Editing an antibody against a FeoA-like domain

The target is the FeoA-like domain of a ferrous iron transporter protein from Sutterellaceae. Its sequence: MSETFTLDKAAIGNELEVVGVHAEGAPEDWEIWLEEIGFTAGEPCVVLQKAALGGDPIAVRIGVSTFALRLVEARCIEVRRRD

The binder is an antibody Fv with a heavy and a light chain, each numbered sequentially rather than by an antibody convention. The starting design: VH: DVQLQESGPSLVKPSQTLSLTCSVTGDSVTSNRRSWIRKFPGNRLEYMGFVRSSGSIYYNPSLKSRISITRDTSKNQYYLDLNSVTTEDTATYYCANRGDAYWGQGTLVTVSA VL: DIVLTQSPATLSVTPGNSVSLSCRASQSVLQKLHWYQQKSHESPRLLIKYALLRESGIPSRFSGSGSGTDFTLSINSVETEDFGMYFCQQGEGELRTFGGGTKLEIK

Folding the sequences together gives this model.
Amino acid sequence: MSETFTLDKAAIGNELEVVGVHAEGAPEDWEIWLEEIGFTAGEPCVVLQKAALGGDPIAVRIGVSTFALRLVEARCIEVRRRD
Amino acid sequence: DVQLQESGPSLVKPSQTLSLTCSVTGDSVTSNRRSWIRKFPGNRLEYMGFVRSSGSIYYNPSLKSRISITRDTSKNQYYLDLNSVTTEDTATYYCANRGDAYWGQGTLVTVSA
Amino acid sequence: DIVLTQSPATLSVTPGNSVSLSCRASQSVLQKLHWYQQKSHESPRLLIKYALLRESGIPSRFSGSGSGTDFTLSINSVETEDFGMYFCQQGEGELRTFGGGTKLEIK
């Protein structure tokens, strides 16, 4: 069993698996749209890039697509390392 | 199926308050964000404001002194009141939900003497 | 406010040909750019969400691309049912804003 953490804390290049999306304390529509773009349990993802100033936003591959996320949005996504 | 239906007067006189109702079926009015959007003659769309599931509200700053959005969970409805209307408020008014994926059919409101 | 500029204002096309519609944002909206179609006497219909994801039930001839400030809606092999208005909407700001629209009409 792998320890889980939020996507905003992931290192570039680490291969991850989505555990779930939890929008507590965030606008409720963030859970819906994050799931719509592919952040559903079991999906592979990886952080590809972080912006130079402050590391925000981050570029994330989820499935076959790449999206830019704000760190506050990425904080809603629980992940674990794939081993 | 989720449905949204706008209702209210089609003609309002200048200086009066425009009051519209959005009736929601197939979903709870509190389950997601509920918004009001209007389309002016000439095809310009304007986001008027919304109420979140939590009940917190955001109003377009250009309307903030005149607009009120409220809801009634027992009737599964939410409402728009726009005070002190002028002919420039003539538009088709839409209610929408869930990130603006579902829209009502719209209701034309004409402001005229 | 985030201003969205759509071009062209009007696009005339013969059915069967392909078109591209442009939407430019005054500042980055990342990929939070959505496309709507509105035909006469109808409410807006969501076509493309988050710049590139087709909404359920939308024909595959519609596609979206772009990120940041420059976005494109493409319609491959326009059909007669596609004529009408097309609007972009950004969802990055707390206040969502719309572009001025592109009218797609028969040539």

The target's site includes a helical stretch from Glu28 to Ile37, a strand from Ser65 to Ala68, and nearby Pro57, Arg70 and Glu73. Below, residues marked heavy or light belong to the binder, and unmarked ones to the target. All structures and binding effects here come from computation, not measurement.

1. What does light Glu92→Arg do to the starting design? Prediction: Binding weakens. In CDR-L3, light Glu92 forms a salt bridge with Arg70, despite lying near the like charge of Glu73. The mutant cannot be placed reliably, plausibly because reversing the charge turns attraction to Arg70 into repulsion. The starting design remains the running best.

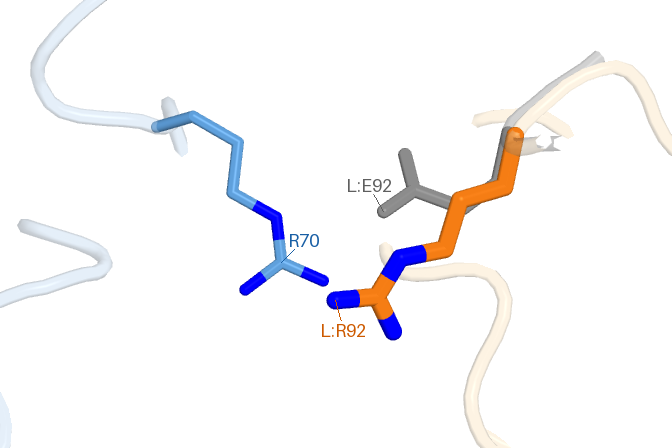
Light Glu92→Arg near Arg70, with the mutant laid onto the earlier design's pose, the old side chain gray, the new one orange and target residues blue. In every panel, a dashed line is a polar contact in that particular model; the description keeps to bonds found in a majority of the models.

2. How does light Leu30→Tyr fare? Prediction: The modelled interface deteriorates. Light Leu30, in CDR-L1, rests against Ala68 and Arg70. With tyrosine the binding geometry is uncertain; the larger ring may suit this spot less well. Leucine stays.

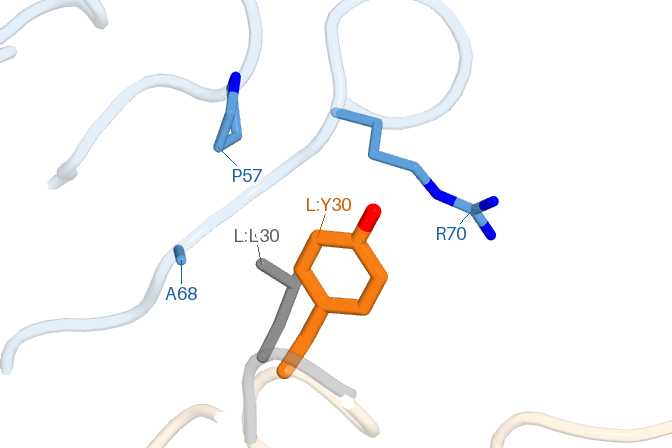
Light Leu30→Tyr with Pro57, Ala68 and Arg70.

3. What follows from heavy Arg98→Gln? Prediction: Affinity rises in the model. The CDR-H3 arginine only grazes Ile32, whereas the shorter, neutral glutamine settles against it, and heavy Ser54 gains a hydrogen bond to Glu28. Either contact may help in this setting. The mutant becomes the running best.

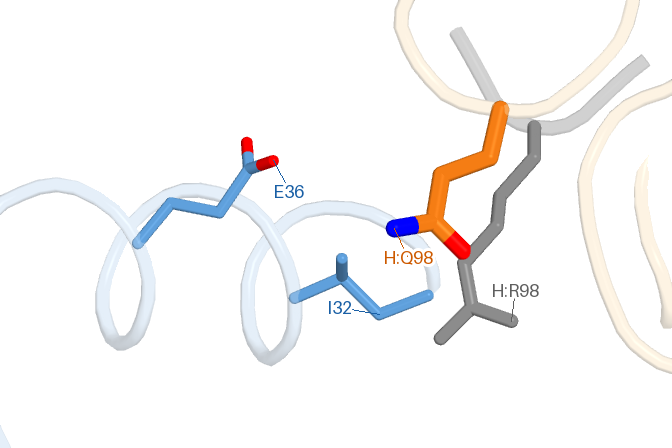
Heavy Arg98→Gln with Ile32 and Glu36.

4. What about heavy Gln98→Arg + heavy Gly99→Asn + light Glu92→Asp? Prediction: The modelled interface improves. The restored arginine trades glutamine's Ile32 contact for a salt bridge with Glu36. Heavy Asn99 brushes Asp29, Ile32, Trp33 and Glu36, where glycine had no lasting contact. Light Asp92 keeps the Arg70 bridge, and light Tyr50 now lies against Glu36. No single edit can take the credit, and all three carry forward.

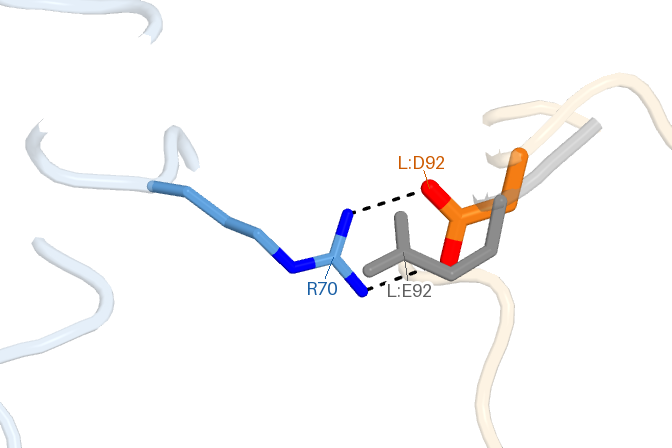
Light Glu92→Asp with Arg70.

5. Does light Gly91→Leu change anything? Prediction: The edit is expected to strengthen binding. Neither residue at this CDR-L3 position holds a contact with the target. However, light Arg96 gains a salt bridge with Asp29, while heavy Arg52 loses its own and heavy Ser54 lets go of Glu28. Leucine may act indirectly, by shaping the loop. It joins the running best.

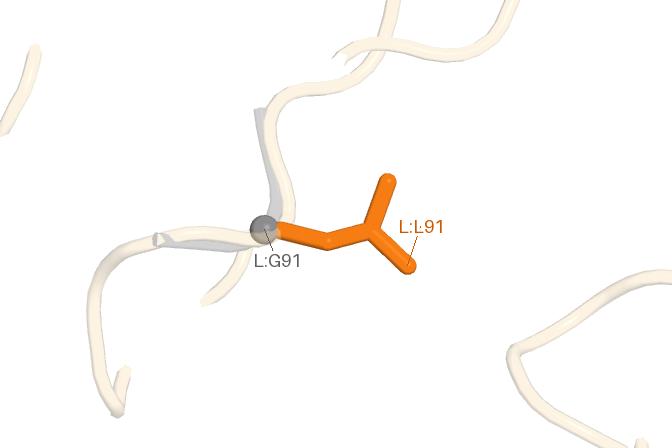
Light Gly91→Leu, with no target residue near enough to draw.

6. What is the effect of light Tyr50→Leu? Prediction: Modelled affinity falls sharply. This CDR-L2 tyrosine lies against Trp33, Glu36 and Ile37 and hydrogen-bonds to Glu36. The mutant has no dependable placement, perhaps because leucine supplies neither the broad ring nor the hydroxyl. Tyrosine stays.

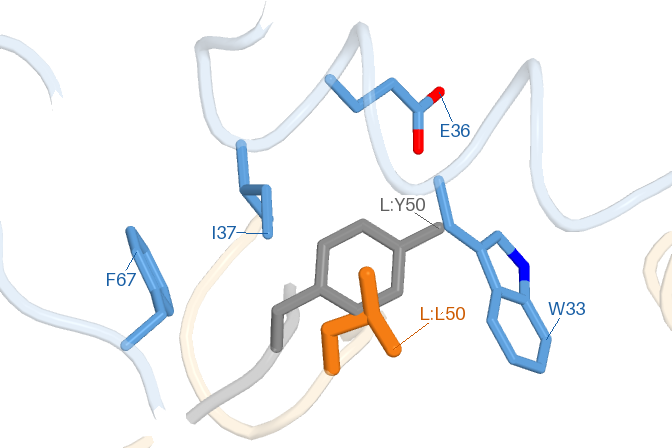
Light Tyr50→Leu with Trp33, Glu36, Ile37 and Phe67.

7. How does light Arg96→Tyr compare? Prediction: The mutant is less likely to bind, by the model. The CDR-L3 salt bridge with Asp29 gives way to a glancing contact. Heavy Arg52 pairs with Asp29 again but apparently does not compensate, suggesting that the positive charge is better supplied from light position 96. The edit is dropped.

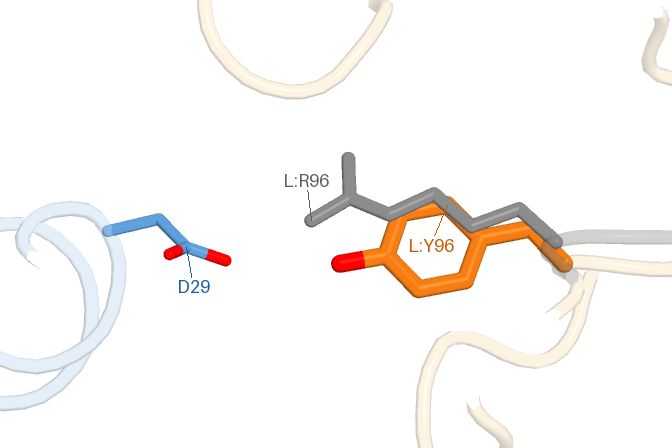
Light Arg96→Tyr with Asp29.

8. What happens with heavy Ser53→Lys + light Gln31→Leu + light Asp92→Tyr? Prediction: The modelled interface deteriorates badly, with no reliable placement. In the running best, heavy Ser53 in CDR-H2 hydrogen-bonds to Glu28, light Gln31 in CDR-L1 bonds to the backbone of Thr66 and Ala68, and light Asp92 pairs with Arg70. Leucine's side chain cannot hydrogen-bond and tyrosine is uncharged, but the blame cannot be divided. None is kept.

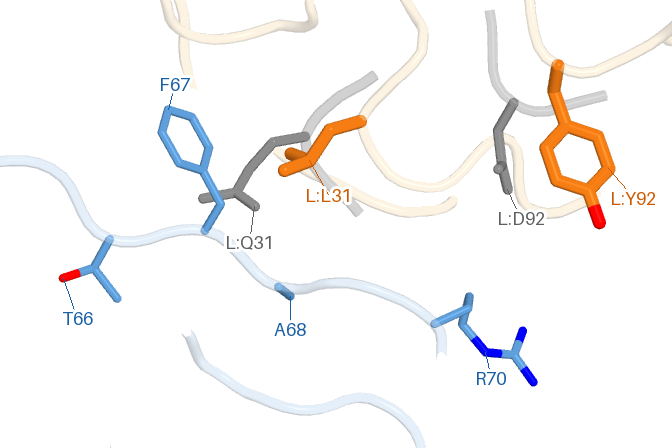
Light Gln31→Leu + light Asp92→Tyr with Thr66, Phe67, Ala68 and Arg70.

9. What does heavy Ala101→Ser do? Prediction: The edit is expected to improve binding. This CDR-H3 position has no persistent target contact before or after. Heavy Asn99 now sits against Ile32, while the framework residue light Lys49 loses its bridge to Glu36. A small loop adjustment is possible, though the contacts give no clear explanation. This is the new running best.

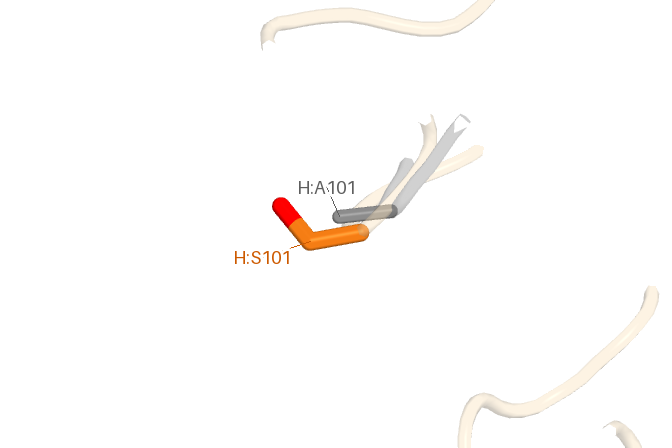
Heavy Ala101→Ser, with no target residue in drawing range.

10. Does light Leu95→Pro matter? Prediction: Modelled affinity is about the same. Neither side chain at this CDR-L3 position engages the target. Light Glu94 comes near the like charge of Asp29, at no evident net cost. The running best stands.

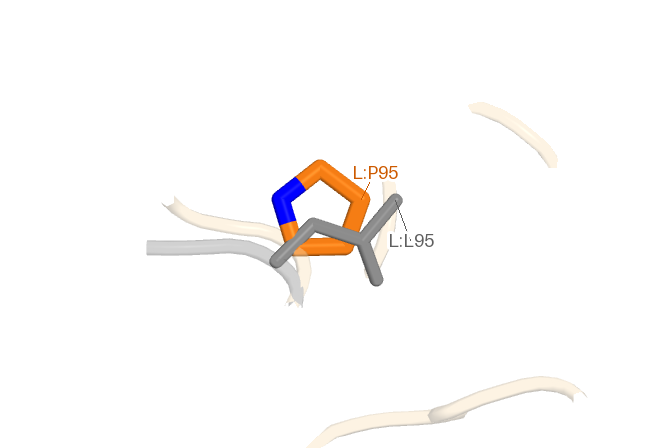
Light Leu95→Pro, with no target residue close enough to show.

11. How does heavy Ser53→Asn + heavy Asn99→Arg + light Tyr50→Glu fare? Prediction: The combination is expected to impair binding. Heavy Asn53 touches Glu28 without serine's hydrogen bonds. Heavy Arg99 bridges to Asp29 and meets Trp33, replacing asparagine's bond to the Asp29 backbone and its Ile32 contact. Light Glu50 still meets Ile37 and hydrogen-bonds to Trp33, but puts negative charge beside Glu36, whose salt bridge passes from heavy Arg98 to light Lys49. Repulsion and lost hydrogen bonds may outweigh the gains. All three edits are dropped.

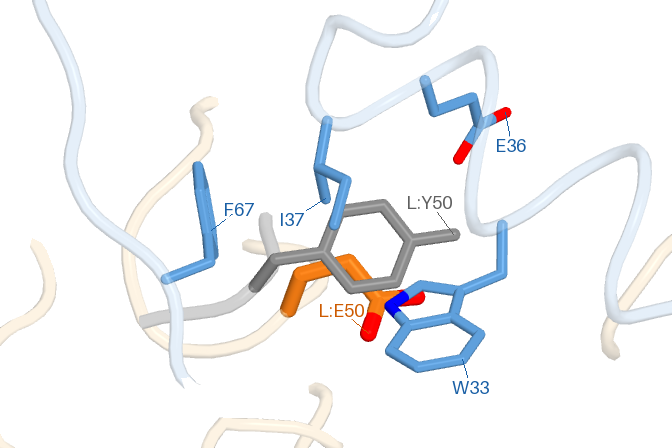
Light Tyr50→Glu with Trp33, Glu36, Ile37 and Phe67.

12. What comes of heavy Arg52→Lys + light Tyr50→Asp + light Leu52→Ile? Prediction: Modelled affinity falls steeply. Heavy position 52 still only skims Glu28, and light position 52 still rests on Phe67. Light Asp50 hydrogen-bonds to Trp33 and touches Ile37, but replaces the ring with an acid beside Glu36. Heavy Arg33 also loses its bond to Glu28, and heavy Asn99 leaves Ile32. The aspartate is the likeliest cause, though it is not tested alone. The running best is unchanged.

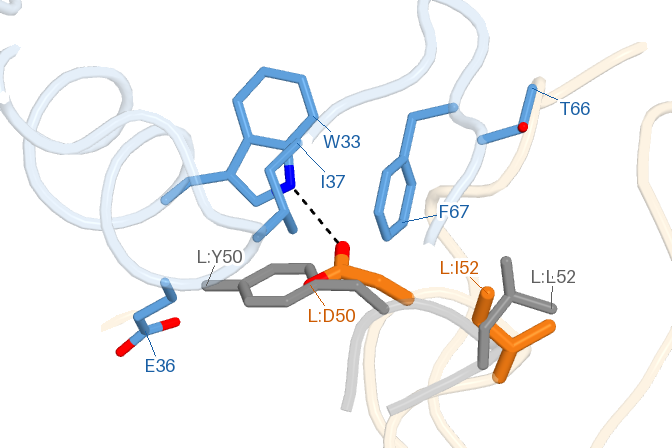
Light Tyr50→Asp + light Leu52→Ile with Trp33, Glu36, Ile37, Thr66 and Phe67.

13. And heavy Ile57→Thr? Prediction: The modelled interface is about as good as before. This CDR-H2 position stays clear of the target. Heavy Arg33 meets Asp29 and light Lys49 regains its Glu36 bridge, while heavy Asn99 loses Ile32; these shifts may offset each other. The edit is not adopted.

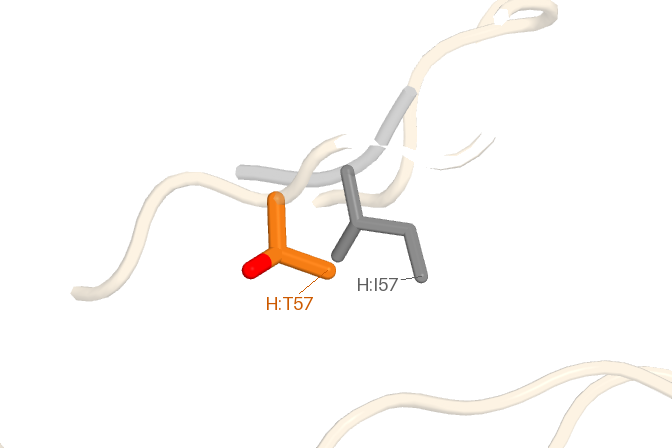
Heavy Ile57→Thr, with no target residue near enough to draw.

14. What does light Leu30→Tyr do in the current running best? Prediction: The mutant is less likely to bind, by the model. This time it can be placed: tyrosine keeps Arg70 but exchanges Ala68 for Pro57, and heavy Asn99 loses Ile32. Both tests suggest that the compact leucine fits better, and it stays.

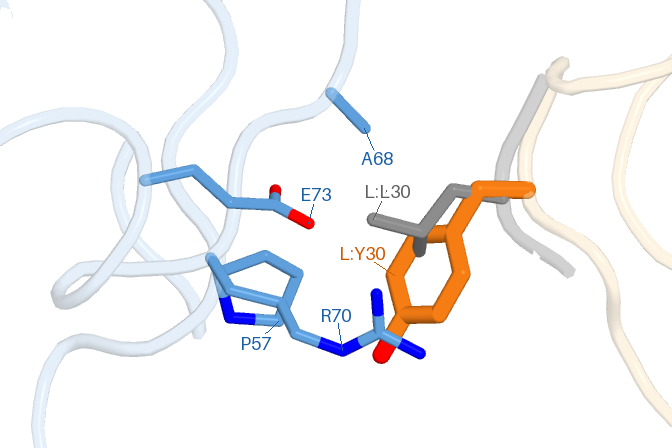
Light Leu30→Tyr with Pro57, Ala68, Arg70 and Glu73.

15. What is the effect of light Ser28→Ile? Prediction: Expected binding hardly changes. Both residues only brush Arg70 from CDR-L1, so the added hydrophobic bulk seems to find little to cover. The running best keeps serine.

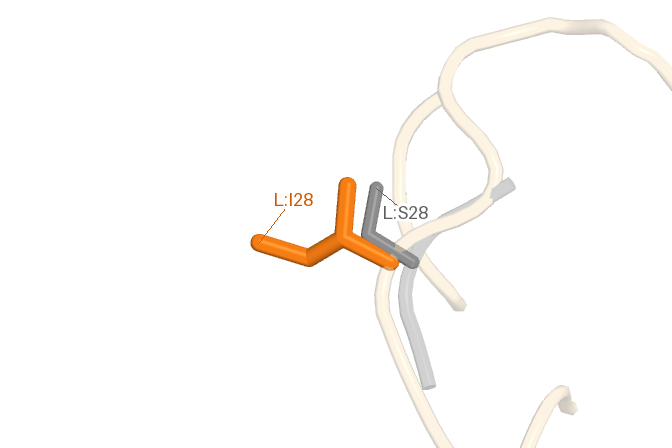
Light Ser28→Ile, with no target residue in drawing range.

16. What about heavy Ser31→Leu + heavy Ser53→Asp + light Tyr50→Leu? Prediction: The modelled interface deteriorates severely, leaving the placement uncertain. Heavy Ser31, in CDR-H1, has only slight contact with Glu28, but heavy Ser53 hydrogen-bonds to it, and aspartate there could repel it. Removing light Tyr50 from Trp33, Glu36 and Ile37 was very costly alone in mutant 6 and may suffice here. None carries forward.

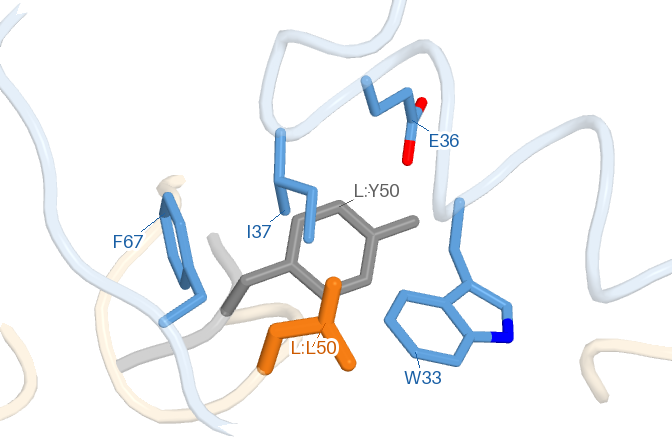
Light Tyr50→Leu with Trp33, Glu36, Ile37 and Phe67.

17. How does light Gln31→Arg compare? Prediction: The edit is expected to weaken binding greatly. Glutamine lies against Phe67 and hydrogen-bonds to the backbone of Thr66 and Ala68. Its amide can both donate and accept such bonds, whereas the longer arginine side chain only donates, which may explain why no trustworthy complex emerges. Glutamine stays.

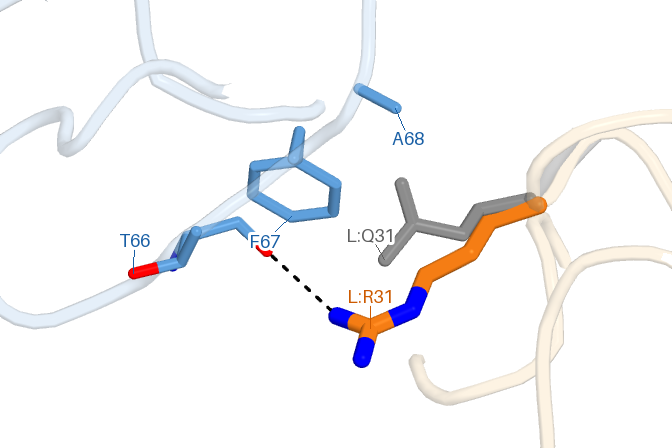
Light Gln31→Arg with Thr66, Phe67 and Ala68.

18. What does light Tyr50→Arg do? Prediction: The mutant is far less likely to bind, by the model, and cannot be positioned reliably. Arginine could in principle pair with Glu36, but probably cannot reproduce the ring's fit against Trp33 and Ile37. The edit is dropped.

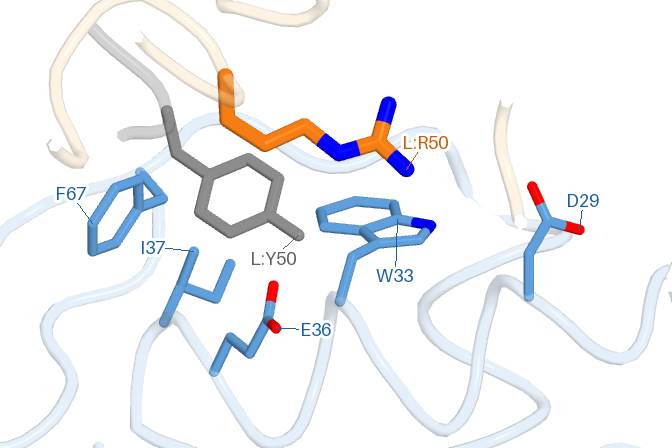
Light Tyr50→Arg with Asp29, Trp33, Glu36, Ile37 and Phe67.

The overall best is mutant 9, which differs from the start by heavy Gly99→Asn + heavy Ala101→Ser + light Gly91→Leu + light Glu92→Asp. Its interface is modelled with confidence, and its predicted binding is far better than the starting design's. Its sequence: VH: DVQLQESGPSLVKPSQTLSLTCSVTGDSVTSNRRSWIRKFPGNRLEYMGFVRSSGSIYYNPSLKSRISITRDTSKNQYYLDLNSVTTEDTATYYCANRNDSYWGQGTLVTVSA VL: DIVLTQSPATLSVTPGNSVSLSCRASQSVLQKLHWYQQKSHESPRLLIKYALLRESGIPSRFSGSGSGTDFTLSINSVETEDFGMYFCQQLDGELRTFGGGTKLEIK

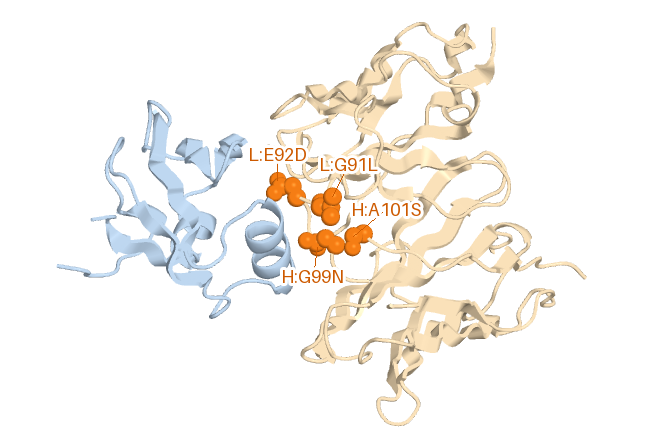
The final complex, with the target pale blue, the binder pale orange and side chains that differ from the start as orange spheres.

What does this target want? The predictions favor tyrosine at light 50, covering Trp33 and Ile37 and bonding to Glu36, and glutamine at light 31, bonding to the strand backbone. Leucines at light 30, 52 and 53 supply nonpolar contact around Ala68, Phe67 and Ile37. Charges are best matched locally: an acid at light 92 for Arg70, arginine at light 96 for Asp29, and, in the final model, heavy Arg98 for Glu35 and Glu36 and light Lys32 for Glu73. Heavy Arg33, Ser53 and Asn99 provide hydrogen bonds at Glu28 and Asp29, though none is edited alone. Leucine at light 91 and serine at heavy 101 are favored without direct contact.

The predictions argue against replacing light Tyr50 or Gln31, putting tyrosine at light 30 or 96, or placing a positive charge at light 92. They show little to gain from the edits tried at light 28, light 95 and heavy 57.